Engineer: The target is the DNA mismatch endonuclease Vsr from Cryptobacteroides.

Target sequence: MADRMTKEQRHKCMSHIRSKDTRPELLVRKALFAAGFRFRVNVSSLPGTPDIVLRKYNTAIFVNGCFWHGHPGCRLYTIPKSNTRFWQEKVEKNKRRDAAVALRLEARGWNVITVWECSLDSSHRQDTIASLVLQIRGNGRKARLESAERRERLAAARKEAADRRVRRSDLEEEISKIYDIPARIRRASVADGDPIPYGQDDYDDSASD

Starting binder: MSERFKRQLKAIREFLGSDEDVYVIFEDDDFLVAVSSDDSYAFVLNSDGTVRVPDVNGKLVKVLR

In silico complex, binder last:
């Protein structure tokens, strides 16, 4: 009986098997890059080494396997029958680590997003991408608003300090008229206020529109 | 602009209750992702003519036709 698989069919079959090994985090990276986002990957300088970091949007993303991270109520999270207690304890330890990492990042001002591998299957991927875009853009908007509020508070504080210096200098001038203090001394005490360093924001949020 | 895309935009504007702009931020052969101008909503415009409205958690709020 002749071999019914051709060399080309055999090669196509093998190529298809290798293409199925695409990692969930590569799917997320590709989608975010295509959506116009730029980011760093596997940032070891941050708690938990987030898979994707978007500094412009103050966002850290973890792409989690559903079994290893114990995704609640997920079909991909099934504890093996053999060594059940071992696996339960392993997963619970990972979940505690994940929670601690998120708290550390949030304490440093990061927004933390978790993407579960089950949300990246073909039936959910489009909604997951849309939701990620919405979250990242919302985080960027929040960061810009907070930066603008900080700049406004700083400007108001500088104005109040400047106004106090002027009022004090006016009072000192009136006092010196009563006590006959030389004008050169009064003029010298009015000269104050080197320019306050510009509050150049350390965010570049001009591209969010 | 295709007739499918025009219908999808009409459905989005009806959902939003306004003629506000939406911004296409992702495009693939199979679907588009657009966001409302205030980033309150994201829309998945599918090639079959439907529009999906997921929330920030990926849960469907609605499907538009």
């Amino acid at each position: 009986m002749a071999d019914r698989m051709t060399k080309e069919q055999r090669h196509k079959c093998m190529s298809h098997i290798r293409s199925k090994d695409t990692r969930p985090e590569l799917l997320v990276r590709k989608a975010l890059f295509a959506a116009g986002f730029r980011f760093r990957v596997n940032v070891s300088s941050l708690p938990g080494t987030p898979d994707i970091v978007l500094r412009k949007y103050n966002t850290a993303i973890f792409v989690n396997g559903c079994f290893w991270h114990g995704h609640p109520g997920c079909r991909l999270y099934t504890i093996p029958k053999s060594n059940t207690r071992f696996w339960q304890e392993k997963v619970e330890k990972n979940k505690r680590r994940d929670a601690a990492v998120a708290l550390r990042l949030e304490a440093r001002g990061w927004n933390v997003i978790t993407v579960w591998e089950c949300s990246l299957d073909s039936s959910h991927r489009q909604d997951t991408i849309a939701s990620l875009v919405l979250q990242i853009r919302g985080n960027g908007r929040k960061a810009r608003l907070e930066s603008a509020e900080r700049r406004e508070r700083l400007a108001a504080a500088r104005k109040e300090a400047a106004d106090r210096r002027v009022r004090r200098s006016d009072l000192e001038e009136e006092i010196s008229k009563i006590y006959d203090i030389p004008a050169r001394i009064r003029r010298a005490s009015v000269a104050d206020g080197d320019p306050i360093p510009y509050g150049q924001d350390d965010y570049d949020d001009s591209a969010s529109d | 602009m295709s007739e499918r895309f025009k219908r999808q935009l009409k459905a989005i504007r009806e959902f939003l209750g306004s003629d506000e702009d939406v911004y296409v931020i992702f495009e693939d052969d199979d679907f588009l992702v657009a966001v409302s101008s205030d980033d309150s909503y994201a829309f998945v415009l599918n090639s079959d003519g439907t529009v999906r409205v997921p929330d920030v958690n990926g849960k469907l709020v609605k499907v538009l036709r």

Analyst: None of these binders has been made or tested, so every structure and binding effect is a prediction.

Engineer: With the starting binder as the reference, what does R52Q do?

Analyst: It is predicted to weaken binding greatly. Arg52, on the binder's fourth strand, forms a salt bridge with target Asp127. Neutral glutamine cannot supply that charge pairing, which may be why the mutant has no reliable placement on the target.

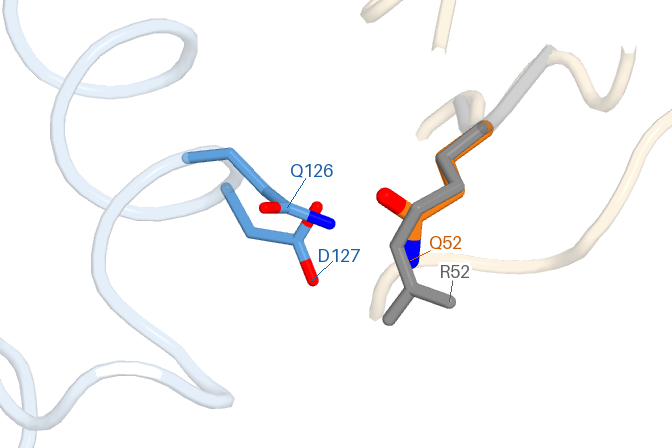
R52Q near target Gln126 and Asp127, with the old side chain gray, the new one orange and target residues blue. Here and below, any dashes link polar atoms that lie close in one sampled model; the text counts only contacts that most of the models share.

Engineer: What about P54Y, on the same strand?

Analyst: Predicted binding is sharply reduced. Binder Pro54 rests against target Asp127, and with tyrosine the docking becomes uncertain. A large aromatic ring may not fit so close to the target helix.

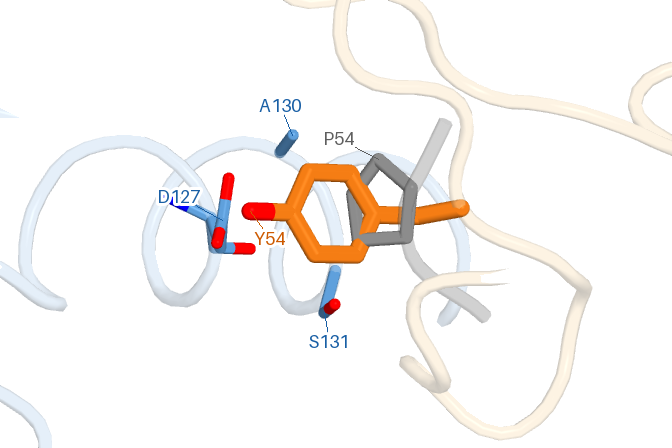
P54Y beside target Asp127, Ala130 and Ser131.

Engineer: And F31N, on the second strand?

Analyst: That mutant underperforms badly in silico. Binder Phe31 lies against target Gln126 and Ile129. Small, polar asparagine probably cannot replace that hydrophobic cover, and no dependable complex emerges.

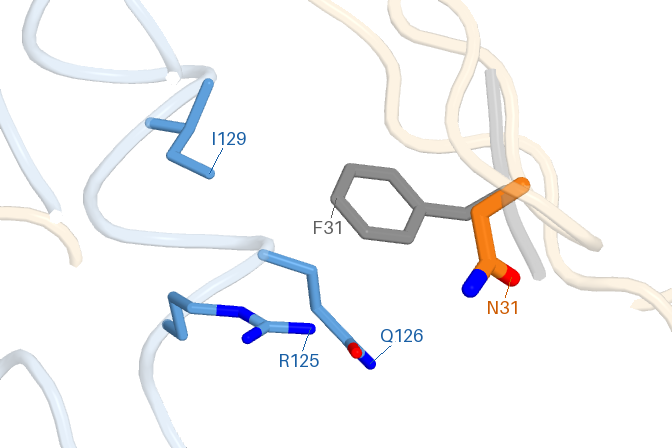
F31N with target Arg125, Gln126 and Ile129.

Engineer: How do F31Y and R52Y fare together?

Analyst: The pair is predicted to be very harmful, leaving the binding mode unresolved. Tyrosine keeps the ring at binder position 31 but adds a hydroxyl, while at 52 it removes the charge facing target Asp127. The lost charge could be enough, so F31Y cannot be judged separately.

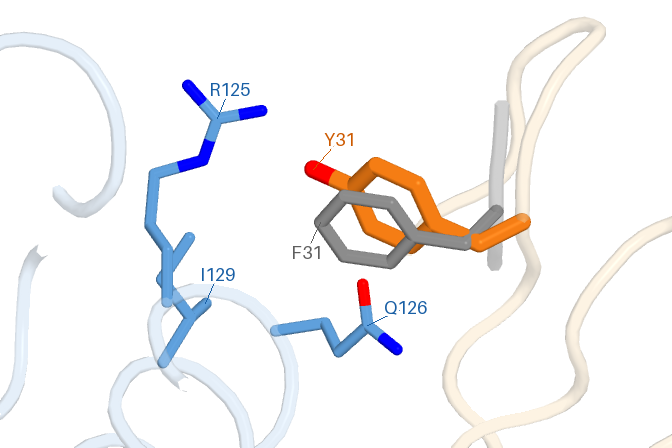
F31Y near target Arg125, Gln126 and Ile129.

Engineer: What about D39E with D55F, both in loops?

Analyst: This mutant greatly underperforms the reference in silico. Binder Asp39 forms salt bridges with target Arg137 and Arg141, and binder Asp55 makes a backbone hydrogen bond to target Ser131. Glutamate keeps the charge but holds it farther out, while phenylalanine puts a bulky hydrophobic ring in place of a small acid. Either could disturb its loop's fit, but the mutant's placement is uncertain and the two effects cannot be separated.

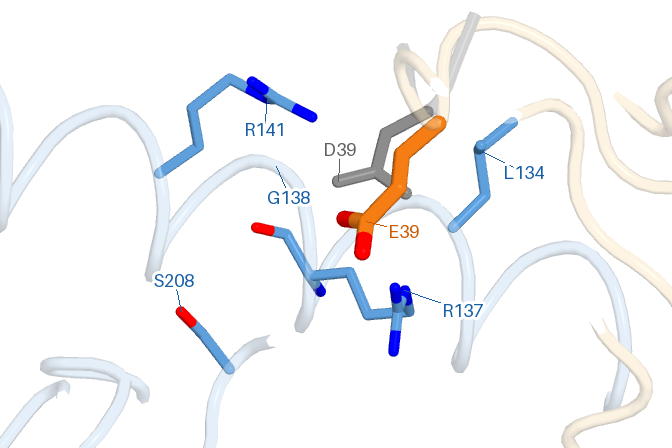
D39E near target Leu134, Arg137 and Arg141.

Engineer: What happens with R52D?

Analyst: Predicted binding falls steeply, with no trustworthy docking. An acid now replaces the partner of target Asp127 and would probably repel it. Like the glutamine and tyrosine mutants, this suggests that binder position 52 needs arginine's positive charge.

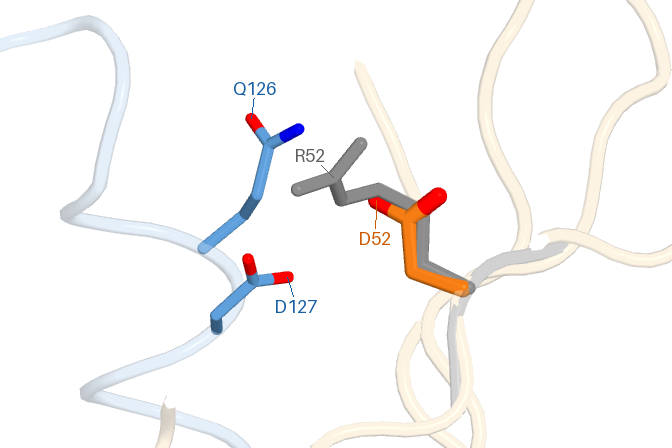
R52D alongside target Gln126 and Asp127.

Engineer: And F31I?

Analyst: The modelled interface deteriorates severely. Binder Ile31 keeps the contact with target Gln126 but loses Ile129, and the binder shifts. Its Phe26 leaves target Ala34 and Ala35 and picks up Ile129, and its Asp39 loses the salt bridge to target Arg141. New contacts, from binder Ile25 to target Ala35 and binder Asp28 to target Arg125, apparently do not compensate. Hydrophobicity alone seems insufficient at 31, where the ring's reach may matter.

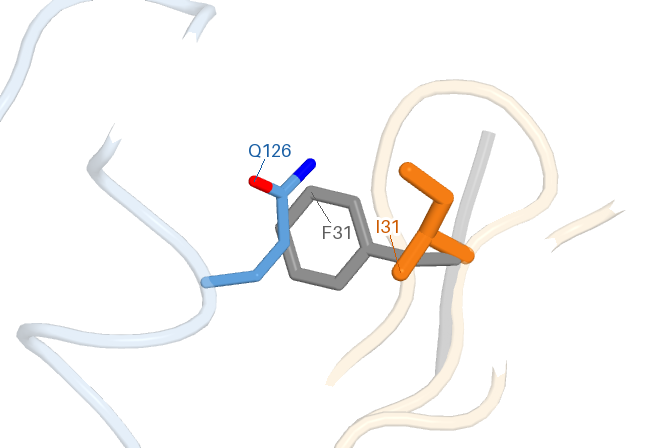
F31I next to target Gln126.

Engineer: What do Y23E and F26I do on the first strand?

Analyst: This mutant outperforms the starting binder in silico and becomes the reference. Binder Tyr23 has no steady target contact, whereas Glu23 forms a salt bridge with target Arg137. Binder Phe26 covers target Ala31, Ala34 and Ala35, while Ile26 keeps only Ala35. Packing also lapses between binder Val35 and target Arg137, and between binder Val56 and target Gln135. The new charge pair may outweigh these losses, but neither mutation is seen alone.

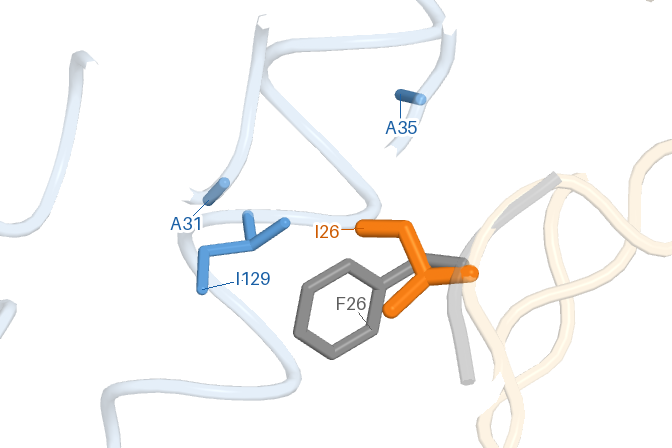
F26I with target Ala31, Ala35 and Ile129.

Engineer: Next, D39Y in a loop, with V44H on the third strand?

Analyst: Together they are predicted to weaken binding drastically. Binder Asp39 pairs with target Arg137 and Arg141, and binder Val44 sits against target Gln126. Tyrosine removes the charge and histidine adds polar bulk. Either could explain why the mutant finds no convincing position.

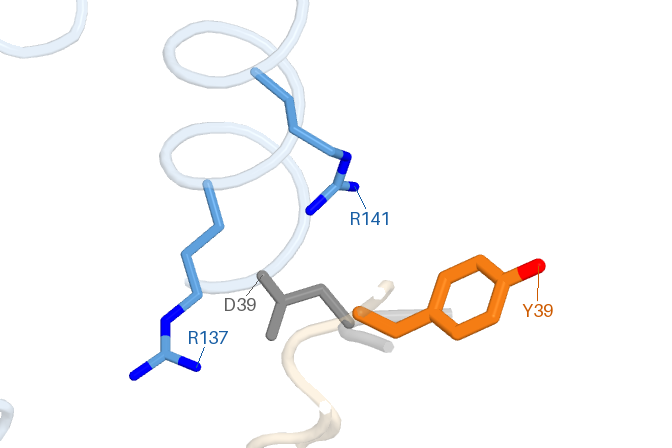
D39Y with target Arg137 and Arg141.

Engineer: How about P54K?

Analyst: It underperforms the reference by a wide margin in silico. Lysine might be expected to pair with target Asp127, which binder Pro54 touches, yet the complex becomes uncertain. As with tyrosine, the side chain may be too large for the site.

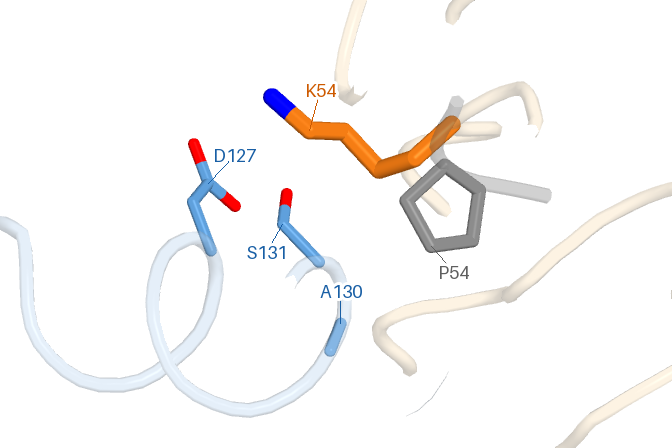
P54K near target Asp127, Ala130 and Ser131.

Engineer: And the loop mutation D30H?

Analyst: Predicted binding is greatly reduced. Binder Asp30 has no persistent target partner in the reference, and the mutant cannot be placed reliably, so the contacts do not explain this result.

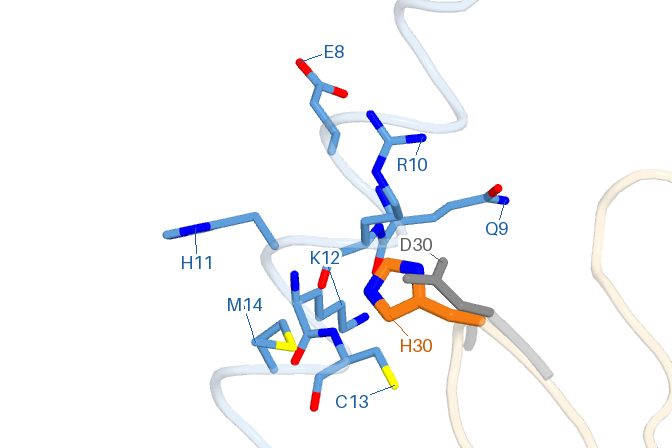
D30H with the target stretch from Glu8 to Met14.

Engineer: What does V33I do on the second strand?

Analyst: The modelled interface improves, making this the new reference. Binder Val33 touches target Ala130, and isoleucine keeps that contact while also reaching Ile129. Its extra carbon plausibly fills a small hydrophobic gap, with the same strand-friendly branching as valine.

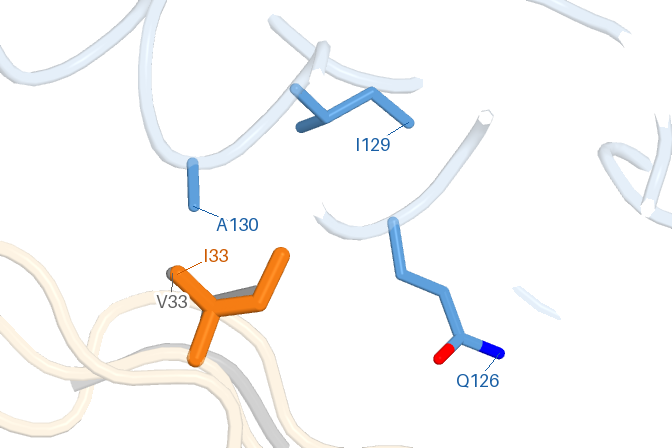
V33I beside target Gln126, Ile129 and Ala130.

Engineer: And E27R, on the first strand?

Analyst: It is predicted to be harmful. Binder Glu27 has no stable target contact, and arginine only grazes target His11 and Met14. Meanwhile binder Asp38 loses a backbone hydrogen bond to target Arg141, and binder Arg52 loses its packing against target Asp127, so the cost may be indirect.

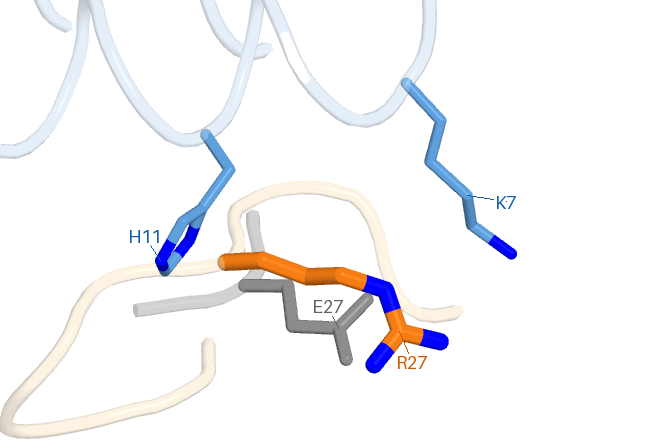
E27R near target Lys7 and His11.

Engineer: What about N46Q with P54V?

Analyst: Predicted binding is improved, and both mutations join the reference. On the binder's third strand, Asn46 lacks a steady partner, while the longer Gln46 hydrogen-bonds to target Gln126. Binder Val54 retains proline's contact with target Asp127 and adds Ser131. Binder Val35 now meets target Leu134, a backbone hydrogen bond to target Ser131 passes from binder Asp55 to Val56, and the one from binder Asp38 to target Arg141 disappears. Compact valine seems to fit where tyrosine and lysine do not, though the gain cannot be assigned to either mutation.

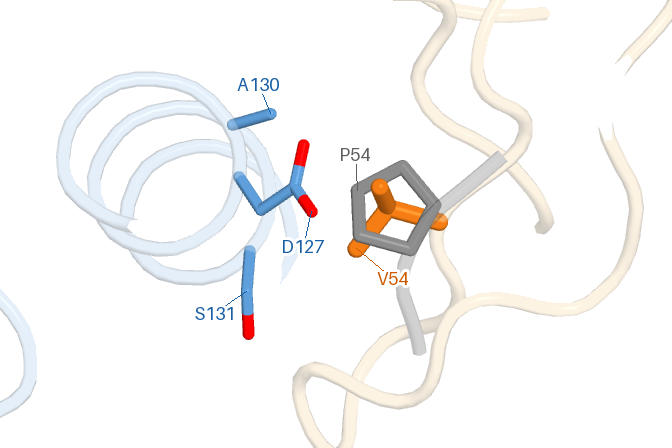
P54V with target Asp127, Ala130 and Ser131.

Engineer: How do I25V and S40R compare with that reference?

Analyst: Predicted binding is essentially unchanged, so the reference stays. On the binder's first strand, Ile25 packs against target Ala35 and Val133, whereas valine only brushes them, along with Ala34 and Arg137. Binder loop position 40 skims target Leu134 as either serine or arginine. The mutations may each be harmless, or may offset one another.

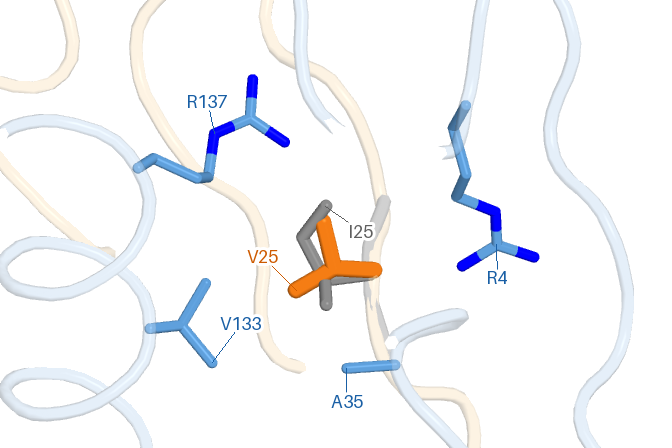
I25V near target Ala35, Val133 and Arg137.

Engineer: And D38P with A42V?

Analyst: The modelled interface deteriorates sharply, with no clear docking arrangement. Binder Asp38, in a loop, makes only glancing contact with target Arg141, while Ala42, on the binder's third strand, nestles against target Ala130 and Leu134. Proline could distort the loop, or valine could crowd the helix.

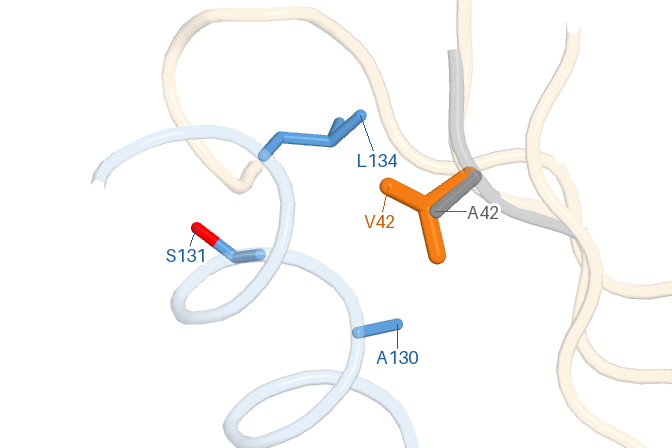
A42V beside target Ala130, Ser131 and Leu134.

Engineer: What does I26V do?

Analyst: It is predicted to weaken binding. Both side chains touch target Ala35, so no lost partner explains the difference. The smaller valine may simply bury less hydrophobic surface.

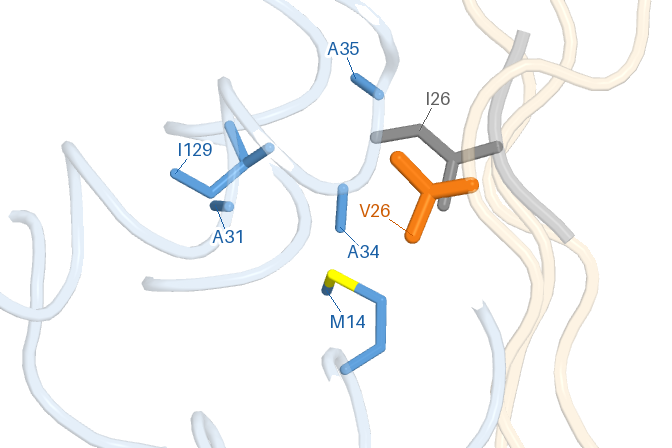
I26V with target Ala31, Ala34, Ala35 and Ile129.

Engineer: Which design comes out best overall?

Analyst: The one carrying Y23E, F26I, V33I, N46Q and P54V. It far outperforms the starting binder in silico, and its interface is predicted with confidence.

Final binder: MSERFKRQLKAIREFLGSDEDVEVIIEDDDFLIAVSSDDSYAFVLQSDGTVRVVDVNGKLVKVLR

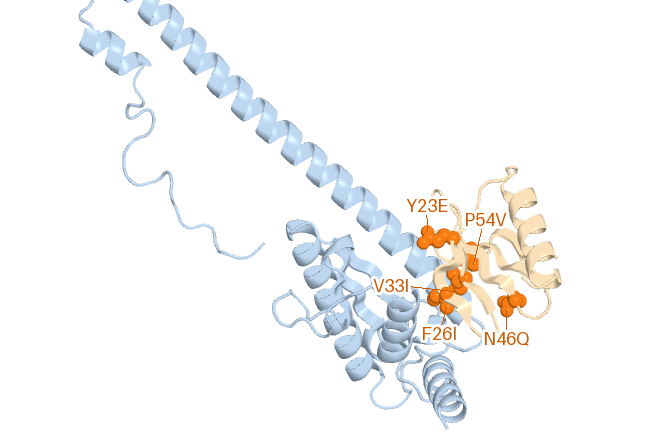
The final complex, with the target pale blue, the binder pale orange and side chains that differ from the start as orange spheres.

Engineer: So what does this target want from a binder?

Analyst: The predictions favor a closely fitted hydrophobic sheet against the target's helices. Binder Ile25 and Ile26 cover target Ala35, binder Ile33 meets target Ile129 and Ala130, and binder Val35 and Ala42 meet target Leu134. Around target Gln126, they favor the binder's aromatic Phe31, compact Val44 and hydrogen-bonding Gln46. A compact side chain suits binder position 54, next to the loop whose Val56 and Gly58 make backbone hydrogen bonds to target Ser131.

They also favor complementary charges around that core: binder Arg52 for target Asp127, binder Glu23 for target Arg137, and binder Asp39 for target Arg137 and Arg141. In the final model, binder Asp28, Asp29 and Asp30 also pair with target Arg18.

They disfavor replacing the binder's Arg52, Phe31 or Asp30, placing a long or bulky residue at 54, shrinking 26 to valine, and putting arginine at 27. Changes at 38, 39, 42, 44 and 55 also look risky, although that evidence comes only from paired mutations.